Side-chain swaps in a nanobody against a bacterial dodecin

An isoleucine on a β-strand sat at the center of this site on a bacterial dodecin domain-containing protein, with the CDR3 loop of a nanobody gathered around it. Every structure and every verdict on binding below came from computation, and none from experiment.

Target sequence: MAVAKTLEIISSSTESIEAAVREGIAKAGETIHDIQEAWVQSTKALVNDNKVVEWRVTLKITFIVK

Starting nanobody: EVQLVESGGGLVQPGGSLRLSCAASGFEVDFSAVSWVRQAPGKGLEWIGRIDLEGRTDYNPSLKSLVTISRDNSKNTLYLQMNSLRAEDTATYYCAKDRYAFLPIGQEPEFFYWGQGTTVTVSS

The two are predicted to dock like this:
Amino acid sequence: MAVAKTLEIISSSTESIEAAVREGIAKAGETIHDIQEAWVQSTKALVNDNKVVEWRVTLKITFIVK
Amino acid sequence: EVQLVESGGGLVQPGGSLRLSCAASGFEVDFSAVSWVRQAPGKGLEWIGRIDLEGRTDYNPSLKSLVTISRDNSKNTLYLQMNSLRAEDTATYYCAKDRYAFLPIGQEPEFFYWGQGTTVTVSS
């Protein structure tokens, strides 16, 4: 019987929101197996000198544990 | 039920070393980020450091040379090794579970669960 579990992470990228999400899932996948989905809970831009310097996303990741 | 229980505190002489333990239950330490935080008498909370999902450690720069955080996943336990202790290291030491299992460096933590603390007294 397989059980779905969740955990939350914050991931970042200097490139884009999409990269932050993609890289976050990839990083989590180094530890977690069978990732099924990630809910993008929030998106935040870090700003310096009135310019966006970094994107941060919060992800709630669902994965299967056998 | 999520619980964190610190132990290993006590009286130690200046210059001494001490290893604190944080026994976790109700969650897996290897799928979590957990921090050590201390509070000196009459002072605010001071963040010491964190170990995350990947086993990556991040430390308060002012304490980095004095402390090492580690974990033993088979015992679901974290450790704080402290060396060269000084009177100002006298405090109650807590472990605290972050909401997030992984955070970028510099990200403010969000602690959902705290232990009761263990008291370290550094006195000659």

Numbering runs sequentially along each chain, without an antibody scheme, and residues belong to the binder unless marked as the target's. At the start, CDR3 lay along target E8, I9 and I10, the central isoleucine, and reached target R56. CDR2 met the helix bearing target K27, E30 and T31, while CDR1 touched target K5, T31 and I32. Each mutant was built on and compared with the baseline, meaning the best design up to that point.

1. When introduced into the starting nanobody, F31L+I105P improved predicted binding. In CDR1, F31 had rested on target T31 and I32, whereas the smaller leucine lay against target L7. In CDR3, I105 had only grazed target R56, and P105 hydrogen-bonded to it through the backbone, perhaps because proline steadied the loop. The binder's own R56 also came near the like-charged target K27. Neither swap could be credited alone, and both entered the baseline.

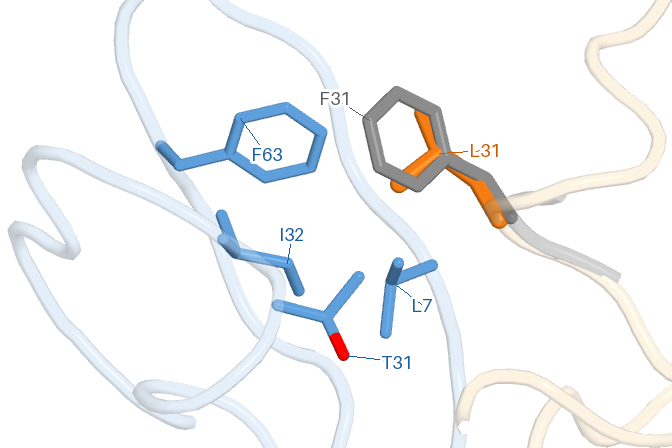
F31L with target L7, T31, I32 and F63, showing the old side chain in gray, the new in orange and target residues in blue. Here and below, any dashes link polar atoms that lie close in one sampled model; the text counts only contacts that most of the models share.

2. L53N+Y100S was predicted to be far weaker than the baseline. L53 in CDR2 had leaned on target T31, and Y100 in CDR3 had covered target E8, I9, I10 and T58. The mutant could not be placed reliably, so its contacts were unknown. Smaller, polar side chains probably gave up too much nonpolar surface, and the pair was dropped.

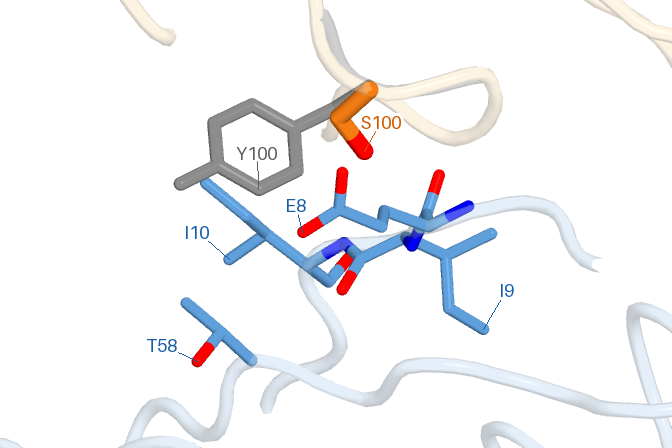
Y100S, laid onto the baseline's pose, with target E8, I9, I10 and T58.

3. With P104Q, the nanobody was expected to grip the target far worse. This CDR3 proline had nestled against target I10, S12 and R56, and no trustworthy binding arrangement emerged without it. Its ring likely supplied both a compact packing surface and a backbone restraint that flexible glutamine lacked. P104 stayed.

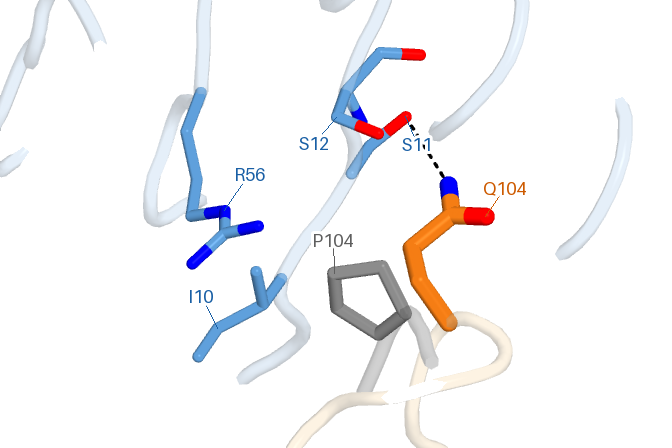
P104Q beside target I10, S11, S12 and R56.

4. Introducing F112D improved modelled binding. Neither residue at this late CDR3 position kept a consistent contact with the target, so the contacts did not explain the gain. An indirect effect on loop shape or overall charge was possible. D112 was carried forward.

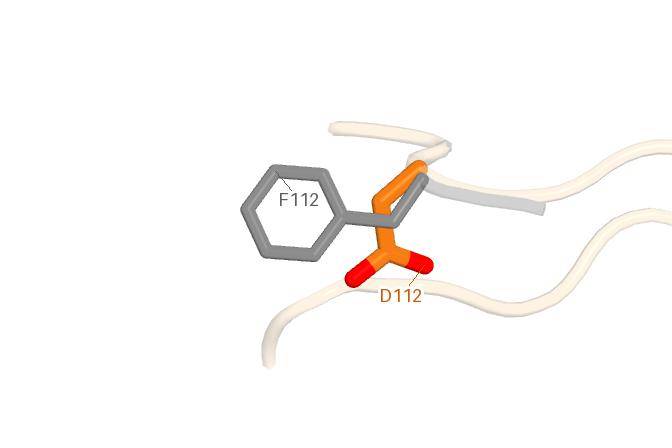
F112D, with no target residue near enough to be drawn.

5. Against the baseline, A101V was computed to bind more weakly. Valine kept alanine's backbone hydrogen bond with target E8 and added packing on target L7. Elsewhere, F102 reached target A28 and L103 reached target I10, but E54 exchanged its packing and salt bridge with target K27 for a hydrogen bond to target T31. The branched side chain may have nudged the loops out of their better fit, showing that added contacts need not help. Alanine was retained.

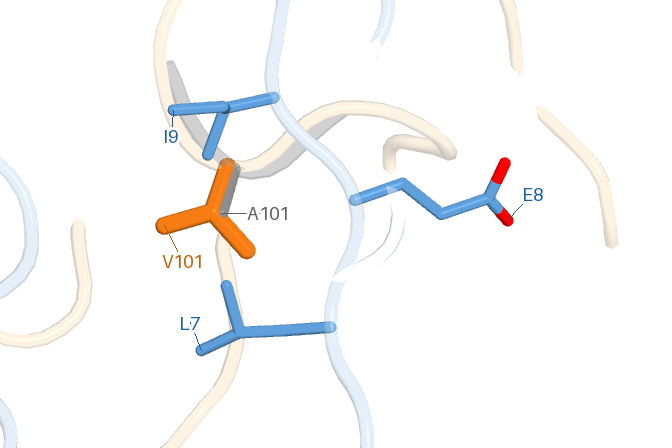
A101V next to target L7, E8 and I9.

6. With F102L, the predicted grip was better. Like phenylalanine, leucine sat in CDR3 between target I9 on the strand and target K27 on the helix, and paired its backbone with target I10. The unchanged contacts offered no explanation, though a smaller aliphatic group may have fitted that space more comfortably. L102 joined the baseline.

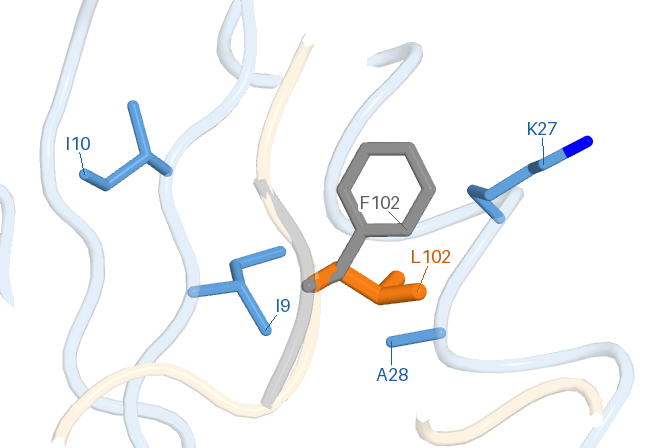
F102L among target I9, I10, K27 and A28.

7. Once introduced, Y100A+P104G severely impaired predicted binding. A100 still touched target E8, I9 and I10 but fell short of target T58. G104 lost proline's contacts with target S12 and R56 and only brushed target I10, although Q107 gained packing on target R56. Trimming both side chains probably left the interface less filled and the loop looser, with each swap's share unresolved. Neither was kept.

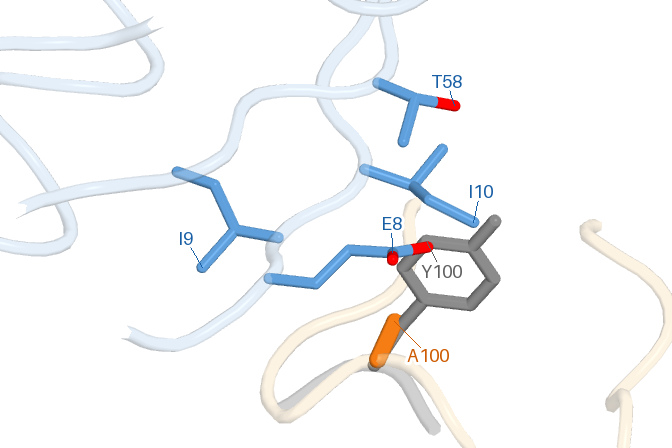
Y100A facing target E8, I9, I10 and T58.

8. Q107D came out weaker than the baseline in the prediction. The CDR3 glutamine had lain against target I10 and hydrogen-bonded to target R56. Aspartate formed a salt bridge with that arginine but left the isoleucine. P104 also lost target S12 and P105 lost its backbone bond to target R56, while L103 gained packing on target I10. The new charge pair apparently did not repay the disturbance around it, so Q107 remained.

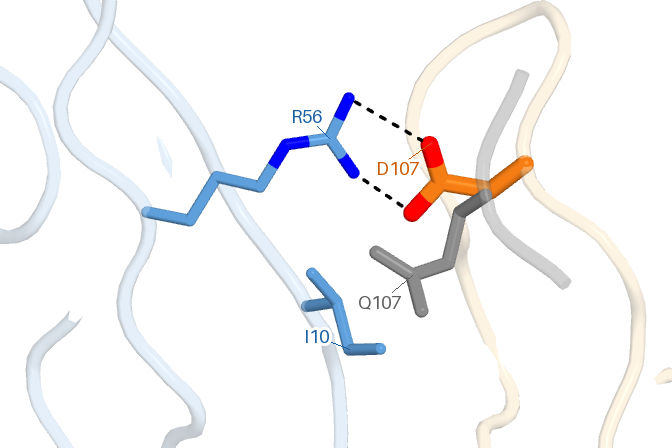
Q107D with target I10 and R56.

9. With L53T+R99H, the modelled grip was far worse. T53 scarcely reached target T31, where leucine had packed, and E54 now lay against that residue. In CDR3, H99 still touched target E8, but a hydrogen bond replaced arginine's salt bridge. Histidine is shorter and mostly neutral, so lost charge pairing, thinner packing at position 53 or both could have been responsible. The baseline was unchanged.

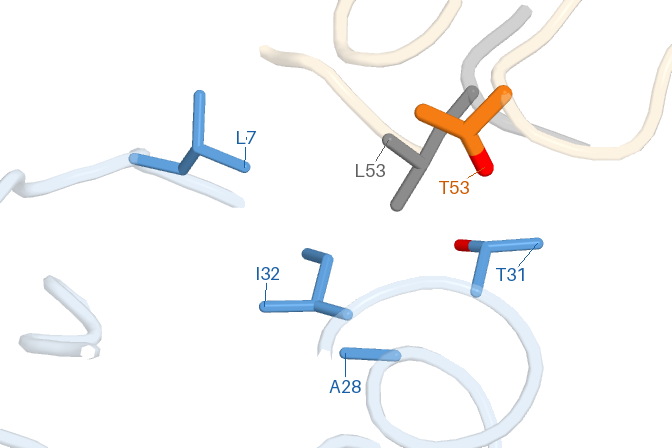
L53T near target L7, A28, T31 and I32.

10. Putting L31H+R99Y into the binder impaired computed binding. L31 had lightly touched target L7, I32 and F63, and histidine settled on target I32. Y99 kept packing on target E8 but offered a hydrogen bond in place of the salt bridge, and E28 lost its own salt bridge with target K5. Losing these charge pairs plausibly outweighed the new packing, and both swaps were set aside.

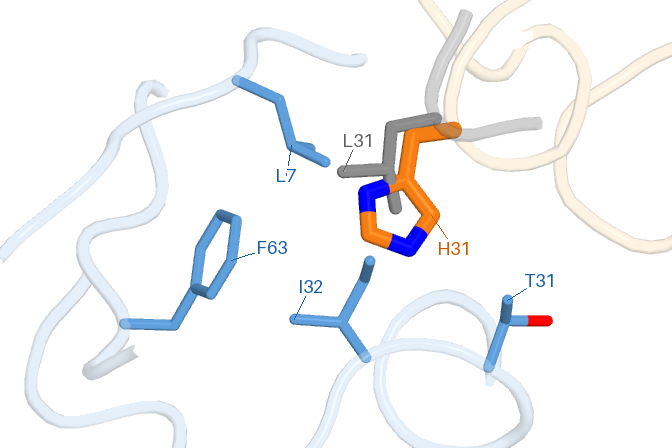
L31H with target L7, T31, I32 and F63.

11. Compared with the baseline, P104T was predicted to bind far more weakly. Threonine retained target I10 and S12, added target S11, and hydrogen-bonded to target R56 where proline had packed. Those contacts gave little reason for so large a loss, which suggested that proline mattered for the shape it imposed on the loop. It was kept.

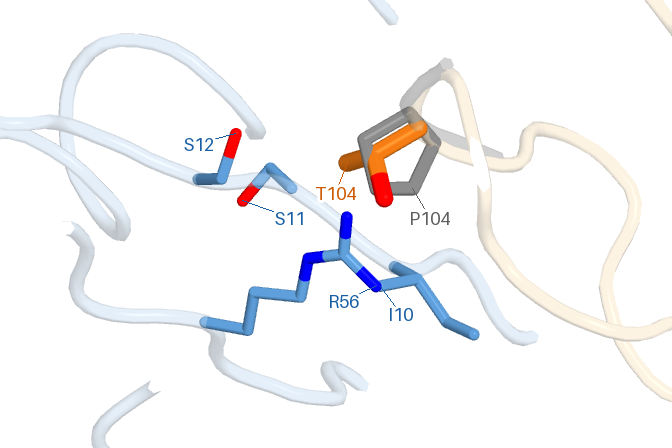
P104T against target I10, S11, S12 and R56.

12. With L53I+L102I, the binder was expected to hold the target less well. Both isoleucines preserved the leucines' contacts, with I102 adding target A28 and L103 gaining target I10, while E54 stopped packing on target K27. Isoleucine branches closer to the backbone than leucine, which may have suited one or both positions poorly despite the equal size. Both leucines stayed.

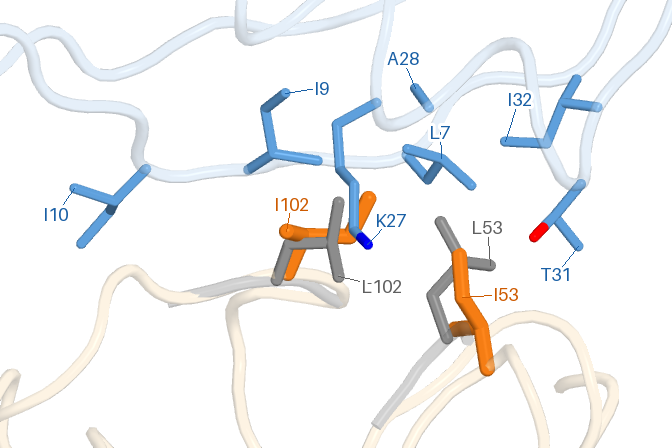
L53I+L102I with target L7, I9, I10, K27, A28, T31 and I32.

13. When introduced, L103E had essentially no effect on predicted binding. Old and new side chains alike only skimmed target I10, so this CDR3 position seemed exposed enough to accept a charge. L31 gained packing on target F63 and the binder's R56 moved away from target K27, without a net benefit. The baseline kept L103.

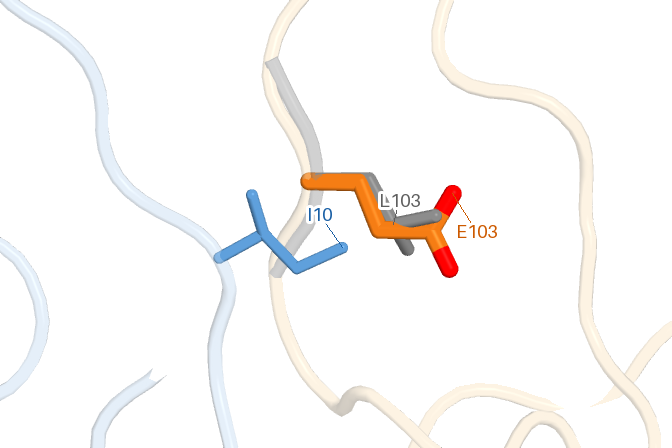
L103E beside target I10.

14. E54F+P105Y was far weaker than the baseline in modelled binding. In CDR2, E54 had formed a salt bridge with target K27, albeit close to the like-charged target E30. Phenylalanine lay on target K27 and T31 with no polar bond, and L102 lost its contact with target K27. Y105 preserved the backbone bond to target R56. The cost could have come from an aromatic ring on a polar helix face, from losing proline's stiffness, or from both. The pair was discarded.

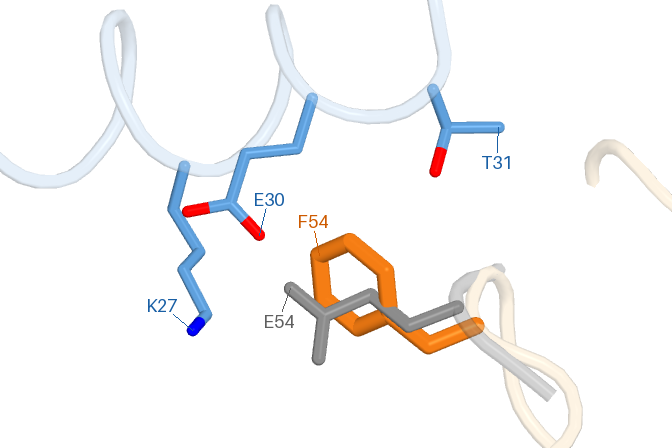
E54F facing target K27, E30 and T31.

15. With L102W, the computed grip was worse. Tryptophan kept the contacts with target I9 and K27 and the backbone bond with target I10, and added packing on that isoleucine. No lost contact accounted for the decline, but leucine had now outranked both aromatic residues tried here, consistent with limited room between strand and helix. L102 remained.

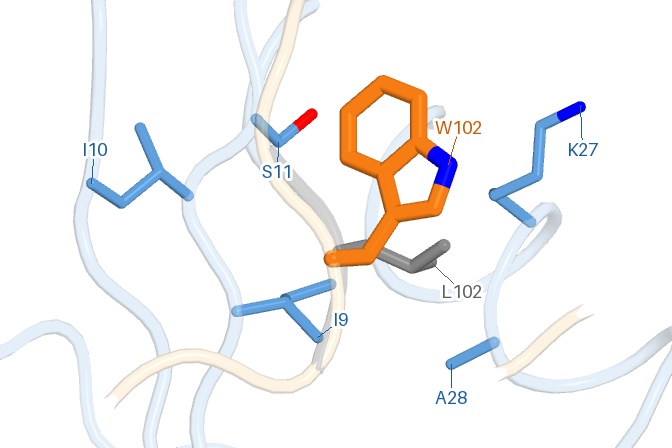
L102W among target I9, I10, S11, K27 and A28.

16. Introducing E54N+L103T improved predicted binding. Asparagine gave up the salt bridge with target K27, hydrogen-bonded instead to that residue's backbone and to target T31, and removed a negative charge from beside target E30. L53 gained a backbone hydrogen bond to target T31, and the binder's R56 formed a salt bridge with target E30. T103 packed against target I10, which leucine had only skimmed. A better polar match to the helix was a plausible cause, though the swaps were not tested separately. Both entered the baseline.

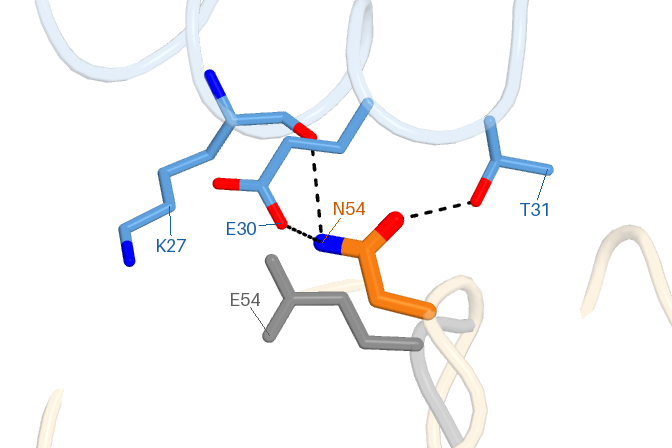
E54N with target K27, E30 and T31.

17. Relative to that baseline, N54Y was computed to be far weaker. Tyrosine still bonded to the backbone of target K27 and also lay against that residue, but the hydrogen bond to target T31 vanished. L53 lost its packing on target A28 and its backbone bond to target T31, and the binder's R56 parted from target E30. The bulky ring probably pushed CDR2 out of its close fit with the helix. N54 was retained.

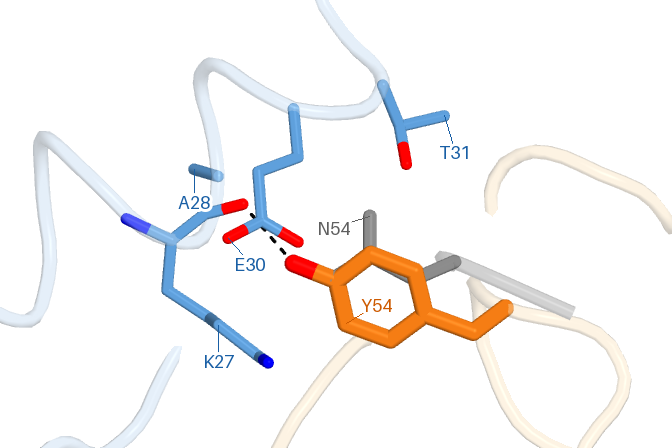
N54Y beside target K27, A28, E30 and T31.

18. With L102P, the nanobody was predicted to grip far worse. Leucine had touched target I9, K27 and A28 while pairing its backbone with target I10, and the mutant yielded no dependable model of the complex. Proline has no amide hydrogen to donate and fits poorly into paired strands, so it likely broke that backbone pairing. The swap was rejected.

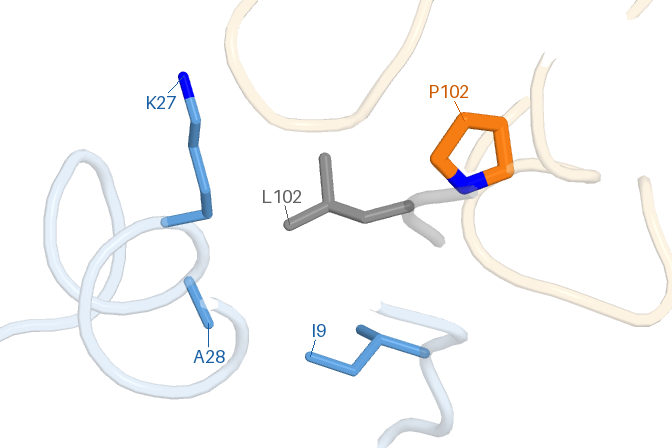
L102P, laid onto the baseline's pose, with target I9, K27 and A28.

19. When introduced again, now into the updated baseline, P104Q impaired modelled binding. Glutamine touched target S11, S12 and R56 and hydrogen-bonded to target S12 and the backbone of target I10. However, neither it nor T103 packed on target I10, and P105 lost its bond to target R56. The penalty was milder than in mutant 3, suggesting that it depended on the surrounding sequence, but new polar bonds apparently could not replace proline's shape. P104 stayed.

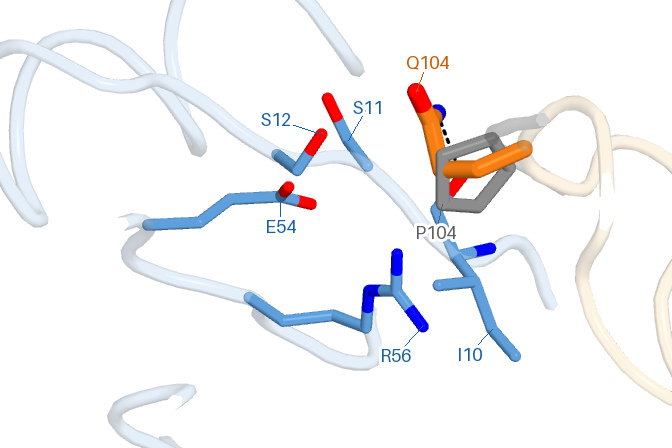
P104Q with target residues I10, S11, S12, E54 and R56.

The best design overall was mutant 16, which carried F31L+E54N+F102L+L103T+I105P+F112D. It was predicted to bind far better than the starting nanobody, and its interface was modelled with confidence.

Final nanobody: EVQLVESGGGLVQPGGSLRLSCAASGFEVDLSAVSWVRQAPGKGLEWIGRIDLNGRTDYNPSLKSLVTISRDNSKNTLYLQMNSLRAEDTATYYCAKDRYALTPPGQEPEFDYWGQGTTVTVSS

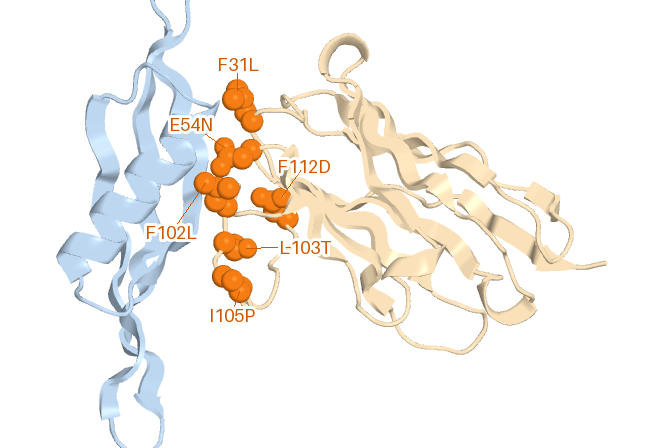
The whole final complex, with the target in pale blue, the binder in pale orange and the side chains that differ from the start as orange spheres.

The predictions favored a CDR3 that paired its backbone with the target strand, A101 with target E8 and L102 with target I10. Position 101 did better with alanine than valine, and position 102 did best with leucine, a medium-sized aliphatic residue. Proline at 104, against target I10, S12 and R56, was the most consistent preference, with the backbone of P105 and a neutral Q107 holding that same arginine. An aromatic Y100 reaching target T58 and a positive R99 paired with target E8 also appeared valuable, although each was only replaced alongside another swap.

At the helix, the models favored a nonpolar L53 against target L7, A28, T31 and I32, and a small, neutral hydrogen-bonding residue at 54, with the binder's R56 meeting target E30. In CDR1, E28 paired with target K5 and L31 rested on target F63. Position 103 tolerated polar side chains, and aspartate was preferred to phenylalanine at 112 for reasons the contacts left open. The predictions argued against aromatic rings at 54 or 102, proline at 102, any of the tested replacements for P104, and new contacts gained at the expense of the neighboring hydrogen bonds and packing.